# Ranking minibinder variants against a Roseobacter response regulator

The target is a response regulator from Roseobacter: MKILLVEDDLVFAHSVAEEFRSFGYSVDTVRSVSDGMSRILRVNYCLAILDVFVTDGATVSLSNFLRIRSPNIPILSITGATVFEHGDHNEAMSVDYLLRKPISPKEIVEIGSYLMGPNFPLPETCASMSPPV

The starting minibinder is: GRRFTLSEQQLRDVLDFITNFLKEELGKYLKPGSPEELALVALFDAIGARDPTPAERQALIAEAVEAYEEFERRQ

Predicted starting complex, target first:
Amino acid sequence: MKILLVEDDLVFAHSVAEEFRSFGYSVDTVRSVSDGMSRILRVNYCLAILDVFVTDGATVSLSNFLRIRSPNIPILSITGATVFEHGDHNEAMSVDYLLRKPISPKEIVEIGSYLMGPNFPLPETCASMSPPV
Amino acid sequence: GRRFTLSEQQLRDVLDFITNFLKEELGKYLKPGSPEELALVALFDAIGARDPTPAERQALIAEAVEAYEEFERRQ
Repeated sequence: MKILLVEDDLVFAHSVAEEFRSFGYSVDTVRSVSDGMSRILRVNYCLAILDVFVTDGATVSLSNFLRIRSPNIPILSITGATVFEHGDHNEAMSVDYLLRKPISPKEIVEIGSYLMGPNFPLPETCASMSPPV
Repeated sequence: GRRFTLSEQQLRDVLDFITNFLKEELGKYLKPGSPEELALVALFDAIGARDPTPAERQALIAEAVEAYEEFERRQ
């Protein structure tokens, strides 16, 4: 089970990735929108974790693209500051959950595990990696 | 079930993003001015210049990704 983490803070990214790895997940960490796009085109992920802003811009293009290409994937966004409250930002970015920094790697794993779990409904047309029945 | 419906502006932004991204990626692998490079750049420019409906934009995004994946397989 592979997770994509798009985060340009290397210390924070390492801490989050190691926390997920301690639960047996494989994590690809990238620092840019461009590198995130390269990975999305090549790898199927079970969760995408996106810092709202990274070195080459806003990750909103990644989340919107994922909704077209890989609609089954839950998307968790993380932001440092100036964005609006949870509900409004989620709709604009097409993400399943938004967390504000400061936030611990453990909290991120708890939310990410919930989003990947059986109690979180996937989009109807994207209920699994399998074809619709 | 839960569905994400992108707005017309979001679809335009994604189409612009993917076509510009793929033009940059192709430049890393193709000789400048080669027939293959020129043909692929022209395709992505034509995709980006169209004024499609929202449903057509989603299809164009898929076409752009497929063109890139086909190019990658031939490398």

All structures and binding outcomes here are computed predictions, not measurements.

## 1. Q58R

Does Q58R give this binder better predicted affinity than the starting sequence has?

Yes, better affinity. Position 58, in the binder's third helix, makes no steady target contact as glutamine or arginine, so contacts do not explain the gain. This variant becomes the parent sequence for further edits.

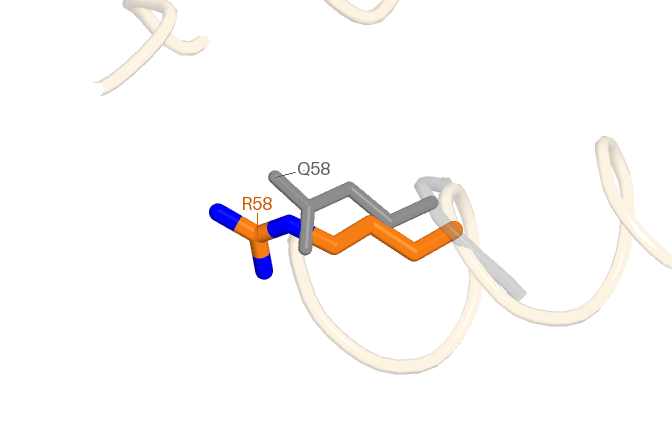
Q58R, with the old side chain gray and the new one orange; target residues, blue in close-ups, are too distant to appear. Dashes in these pictures mark polar contacts in a single prediction; some don't hold up in repeat predictions, and the text doesn't count them.

## 2. I18V

Is I18V predicted to help or hurt?

Neither. In the binder's first helix, Ile18 rests against target Met37 and Phe65. Valine, one carbon smaller, keeps only Phe65, while binder Arg3 gains a salt bridge to target Asp96. The parent sequence stays.

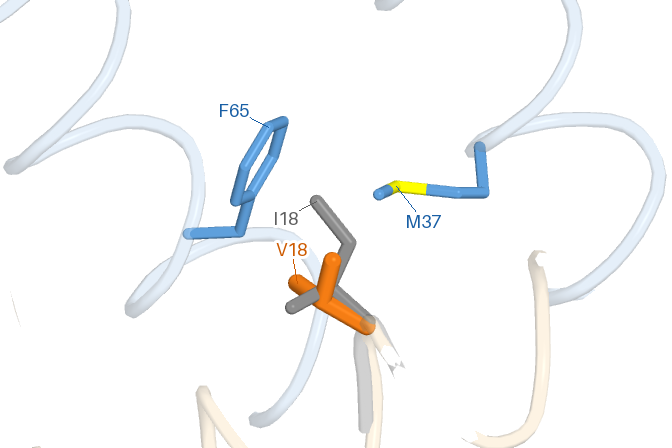
I18V beside target Met37 and Phe65.

## 3. R2P/Y68W

Is R2P/Y68W modelled as affinity-enhancing, affinity-reducing or neutral?

Affinity-enhancing. In the binder's N-terminal loop, Arg2 gives up its salt bridge to target Asp96, and proline only grazes target Asn72. Neighbouring binder Arg3 now hydrogen-bonds to the Asn72 backbone, although it approaches the like-charged target Arg67. In the third helix, Trp68 lies against target Leu41 as tyrosine does. Neither edit can be credited alone, and both carry forward.

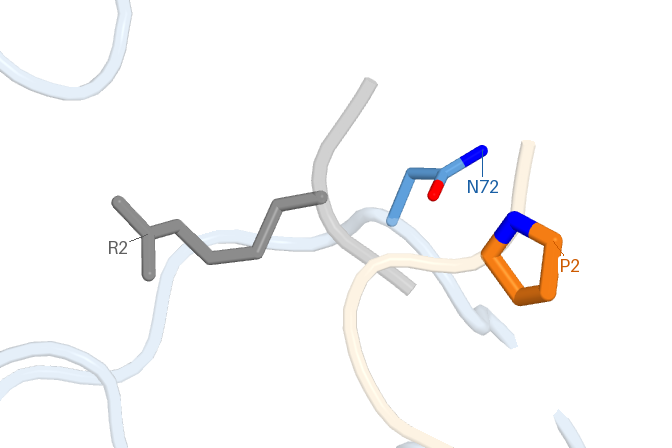
R2P near target Asn72, with the old binder laid onto the new pose.

## 4. P52G

Is P52G expected to let the binder engage the target more strongly?

Yes, far more strongly. This binder loop position has no steady target contact before or after. Elsewhere, binder Glu25 and Tyr29 gain hydrogen bonds to target Ser38 and Arg42 respectively, while binder Phe17 loses target Leu62. Replacing rigid proline with flexible glycine may let the helices settle differently. The edit is kept.

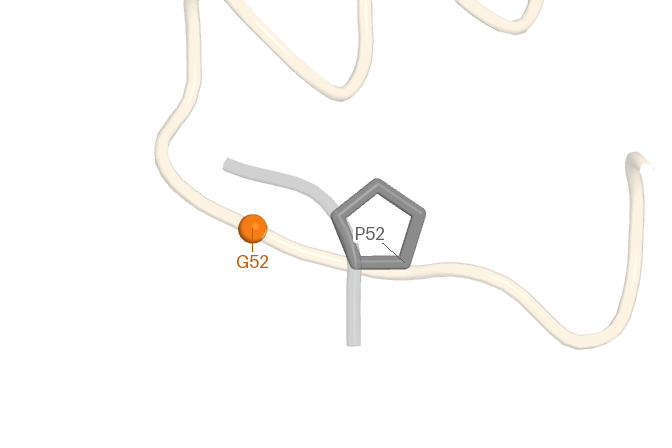
P52G, with no target residue close enough to draw.

## 5. I18H

Would you say I18H pushes predicted affinity up or down?

Down, sharply. Binder Ile18 touches target Met37 in the parent sequence, but the variant cannot be placed reliably on the target. A polar ring probably suits this hydrophobic spot less well than isoleucine or valine. The edit is dropped.

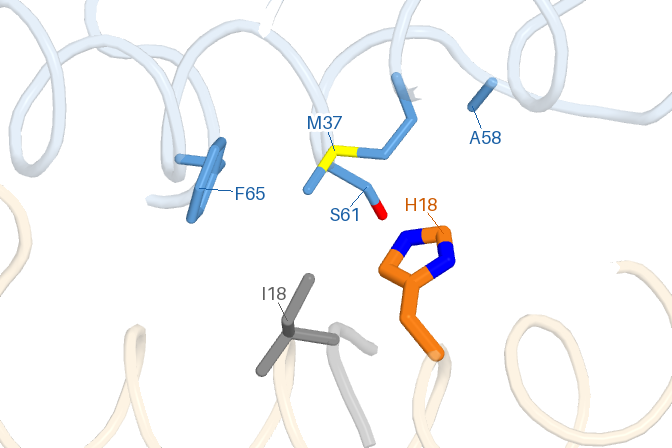
I18H laid onto the earlier pose, with target Met37, Ala58, Ser61 and Phe65.

## 6. I18V/L22F/G27A

Is the binder predicted to bind better with I18V/L22F/G27A?

Yes, better. Along the first helix, position 18 trades target Met37 for Phe65, and Phe22 settles against target Leu41, which leucine only brushes. Position 27 still makes no steady contact. Binder Phe17 regains target Leu62 and Gln10 meets target Asn64, while Leu11 leaves target Ile68. Fuller coverage of Leu41 plausibly helps, but L22F is not tested alone. All three edits join the parent sequence.

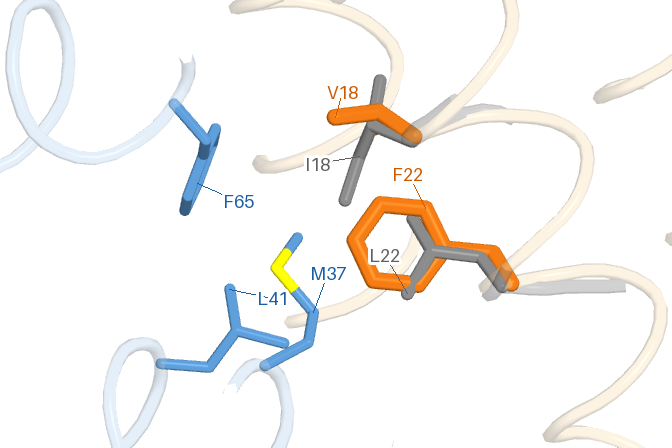
I18V and L22F with target Met37, Leu41 and Phe65.

## 7. V14H/F21S

Does V14H/F21S give better computed affinity than the parent sequence has?

No, far poorer affinity. In the parent's first helix, Val14 nestles among target Asn64, Phe65 and Ile68, and Phe21 covers target Ser34 and Met37. The variant has no dependable docked arrangement. Polar replacements likely disrupt this hydrophobic face, though either edit could be responsible. Neither is kept.

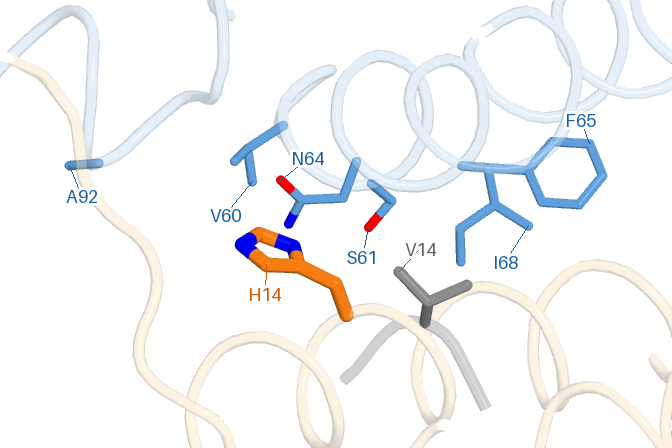
V14H laid onto the earlier pose, near target Asn64, Phe65 and Ile68.

## 8. A27G/E37F

Does A27G/E37F help or hurt predicted binding?

Neither. Binder positions 27 and 37, in the first and second helices, form no lasting target contact with the old or new residues, consistent with the neutral result. The parent sequence stands.

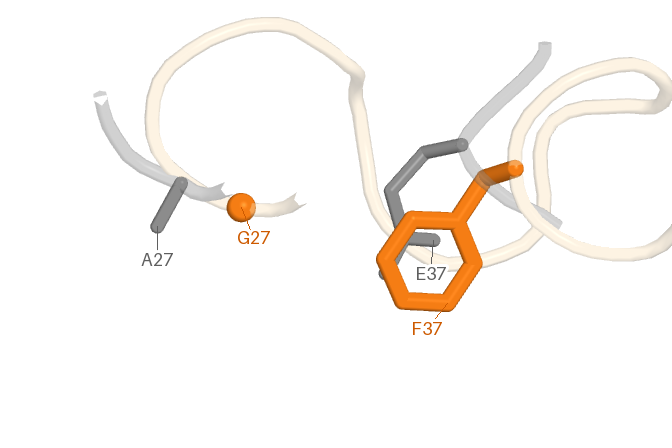
A27G/E37F, with no target residue near enough to show.

## 9. F4Y

Would you class F4Y as enhancing, reducing or neutral for predicted affinity?

Neutral. Binder Phe4, in the N-terminal loop, lies against target Arg67, Ser94, Val95 and Asp96. Tyrosine keeps the first two and exchanges the others for contact with target Glu91, including a hydrogen bond to its backbone. The gains and losses may cancel, and Phe4 stays.

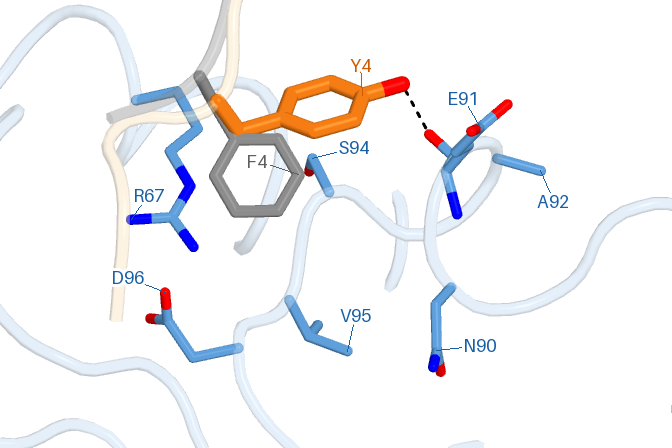
F4Y among target Arg67, Glu91, Ser94, Val95 and Asp96.

## 10. R3L/R58F

Does R3L/R58F let the modelled binder engage the target more strongly?

No, less strongly. Leucine loses binder Arg3's salt bridge to target Asp96, its hydrogen bond to the Asn72 backbone and its contact with Phe120. Binder Phe58 leans on target Ile68, which arginine only skims. Binder Phe21 and Ile61 gain target Ser38 and Phe65 respectively, while Gln10 loses target Asn64. The added packing seems not to compensate, but the cost cannot be assigned to one edit. Both are dropped.

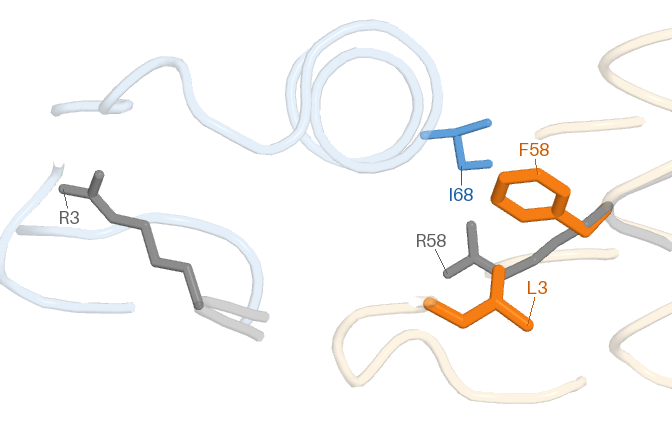
R3L/R58F with target Ile68, the old binder laid onto the new pose.

## 11. F17Y/I61L

Which way do you think F17Y/I61L moves computed affinity?

Down, a long way. Binder Phe17, in the first helix, fits among target Val33, Met37, Ser61 and Leu62, and tyrosine loses Leu62. In the third helix, Leu61 keeps target Ile68 and adds Phe65. Binder Gln10 and Val14 lose target Asn64 and Ile68 respectively. A hydroxyl may be costly in Phe17's largely nonpolar site, although the edits are not separated here. The parent sequence remains.

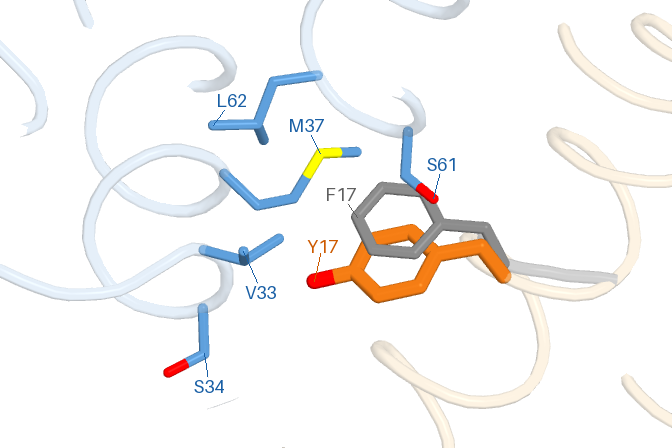
F17Y with target Val33, Ser34, Met37, Ser61 and Leu62.

## 12. F17T

Is binding expected to be better with F17T?

No, far worse. Threonine reaches only target Ser61, giving up Val33, Met37 and Leu62. A new hydrogen bond from binder Gln10 to target Ser94 does not make up the difference. This single edit suggests that the site needs a large hydrophobic side chain, and Phe17 is retained.

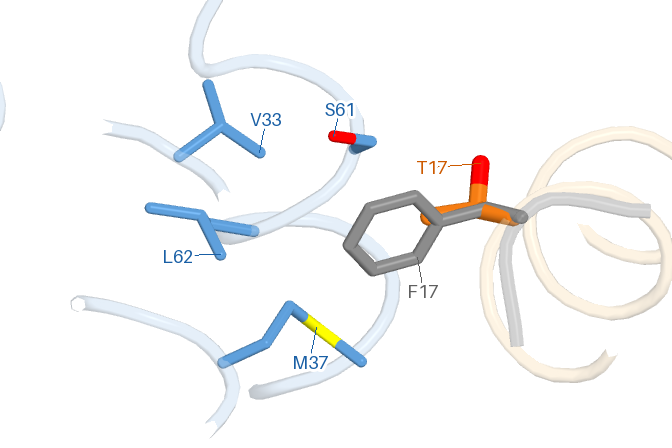
F17T with target Val33, Met37, Ser61 and Leu62.

## 13. F4H/T5V

Does F4H/T5V improve on the predicted affinity of the parent sequence?

No, affinity is about equal. In the binder's loop, His4 keeps target Ser94 and adds Glu91, but loses Arg67, Val95 and Asp96. Position 5 has no steady contact either way, and binder Leu11 regains target Ile68. Position 4 appears to tolerate different rings. Neither edit carries forward.

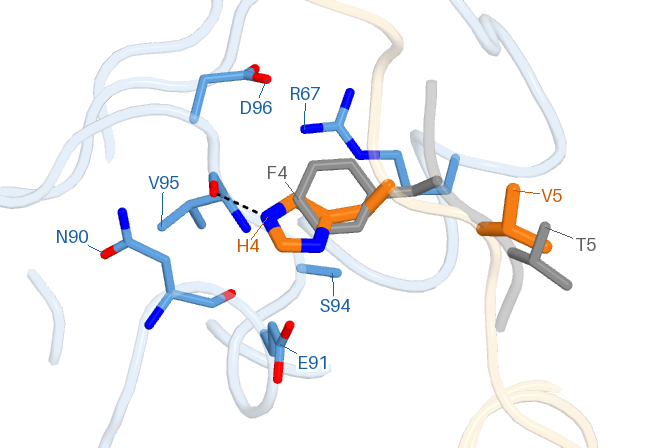
F4H/T5V near target Arg67, Glu91, Ser94, Val95 and Asp96.

## 14. R3Q/F4W/Q10N

Is R3Q/F4W/Q10N expected to help or hurt?

It hurts. Binder Gln3 merely grazes target Pro71, losing arginine's links to Asn72, Asp96 and Phe120. Trp4 keeps phenylalanine's partners. In the first helix, the shorter Asn10 still touches target Asn64 but lacks glutamine's hydrogen bond to the Glu91 backbone. The lost polar bonds may add up, though no edit is isolated. All three are discarded.

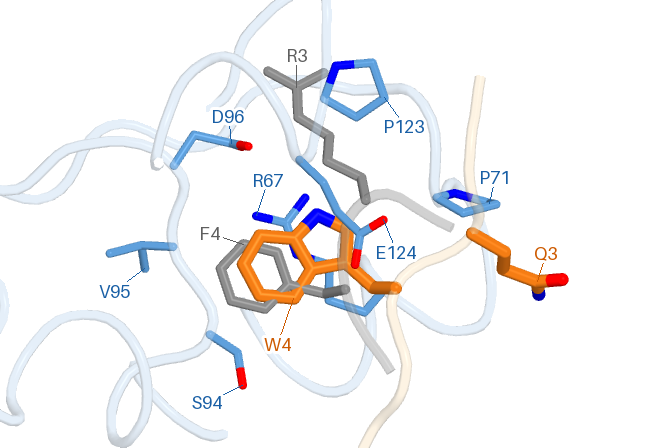
F4W and R3Q with target Arg67, Pro71, Ser94, Val95 and Asp96.

## 15. Q10L/I61Y/W68L

Is Q10L/I61Y/W68L predicted to be affinity-enhancing, affinity-reducing or neutral?

Strongly affinity-reducing. In the parent sequence, Gln10 contacts target Asn64 and Glu91, Ile61 rests on target Ile68, and Trp68 just brushes target Leu41. The variant's placement is too uncertain to read new contacts. A lost hydrogen bond at position 10 or crowding at 61 could contribute. The parent sequence is unchanged.

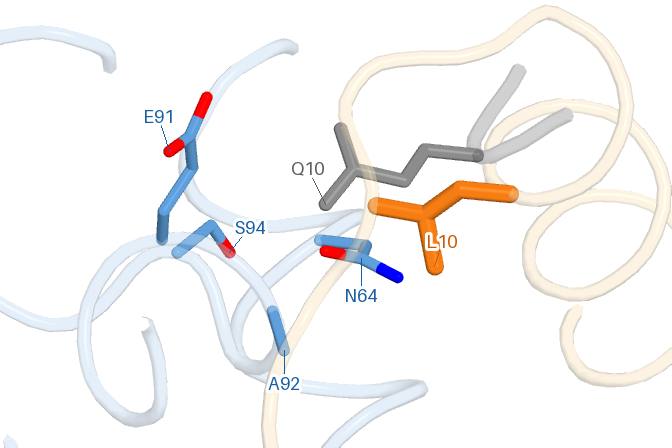
Q10L laid onto the earlier pose, with target Asn64, Glu91, Ala92 and Ser94.

## 16. R3K/E72Q

Is the binder predicted to engage the target more strongly with R3K/E72Q?

No, about as strongly. Binder Arg3 and third-helix Glu72 form salt bridges to target Asp96 and Arg42 respectively, whereas neither replacement holds a steady contact. These bridges therefore seem to contribute little overall. The edits are not adopted.

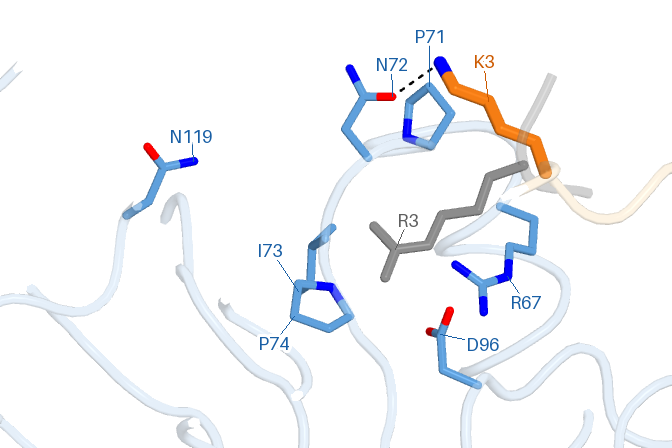
R3K near target Arg67, Pro71, Asn72 and Asp96.

## What this target wants from a binder

The best design is variant 6, carrying R2P/I18V/L22F/G27A/P52G/Q58R/Y68W and predicted to bind far better than the start: GPRFTLSEQQLRDVLDFVTNFFKEELAKYLKPGSPEELALVALFDAIGARDGTPAERRALIAEAVEAWEEFERRQ

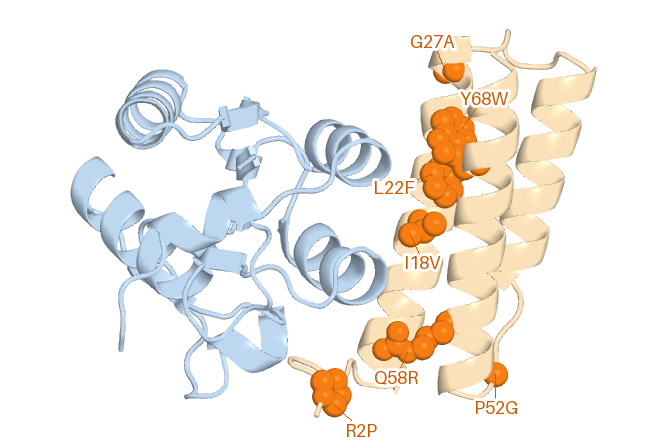
The final complex, with the target pale blue, the binder pale orange and side chains that differ from the start as orange spheres.

The predictions favor a hydrophobic face on the binder's first helix. Phe17 has the clearest support, covering target Val33, Met37 and Leu62. Compact Val14 meets target Phe65 and Ile68, position 18 accepts valine or isoleucine, and aromatic Phe21 and Phe22 cover target Met37 and Leu41. Aliphatic Ile61 and Val65 extend this face from the binder's third helix.

Around that core, the favored binder has a ring at position 4, hydrogen-bonding side chains at 10, 25 and 29, and Glu69 paired with target Arg69. The salt bridges from binder positions 3 and 72 appear dispensable. Gly52 and Arg58 each improve predicted binding with little or no direct contact.

The predictions argue against a small polar residue at 17 or histidine at 18. They also disfavor V14H/F21S, F17Y/I61L, Q10L/I61Y/W68L and, less severely, R3L/R58F and R3Q/F4W/Q10N, each judged only as a combination.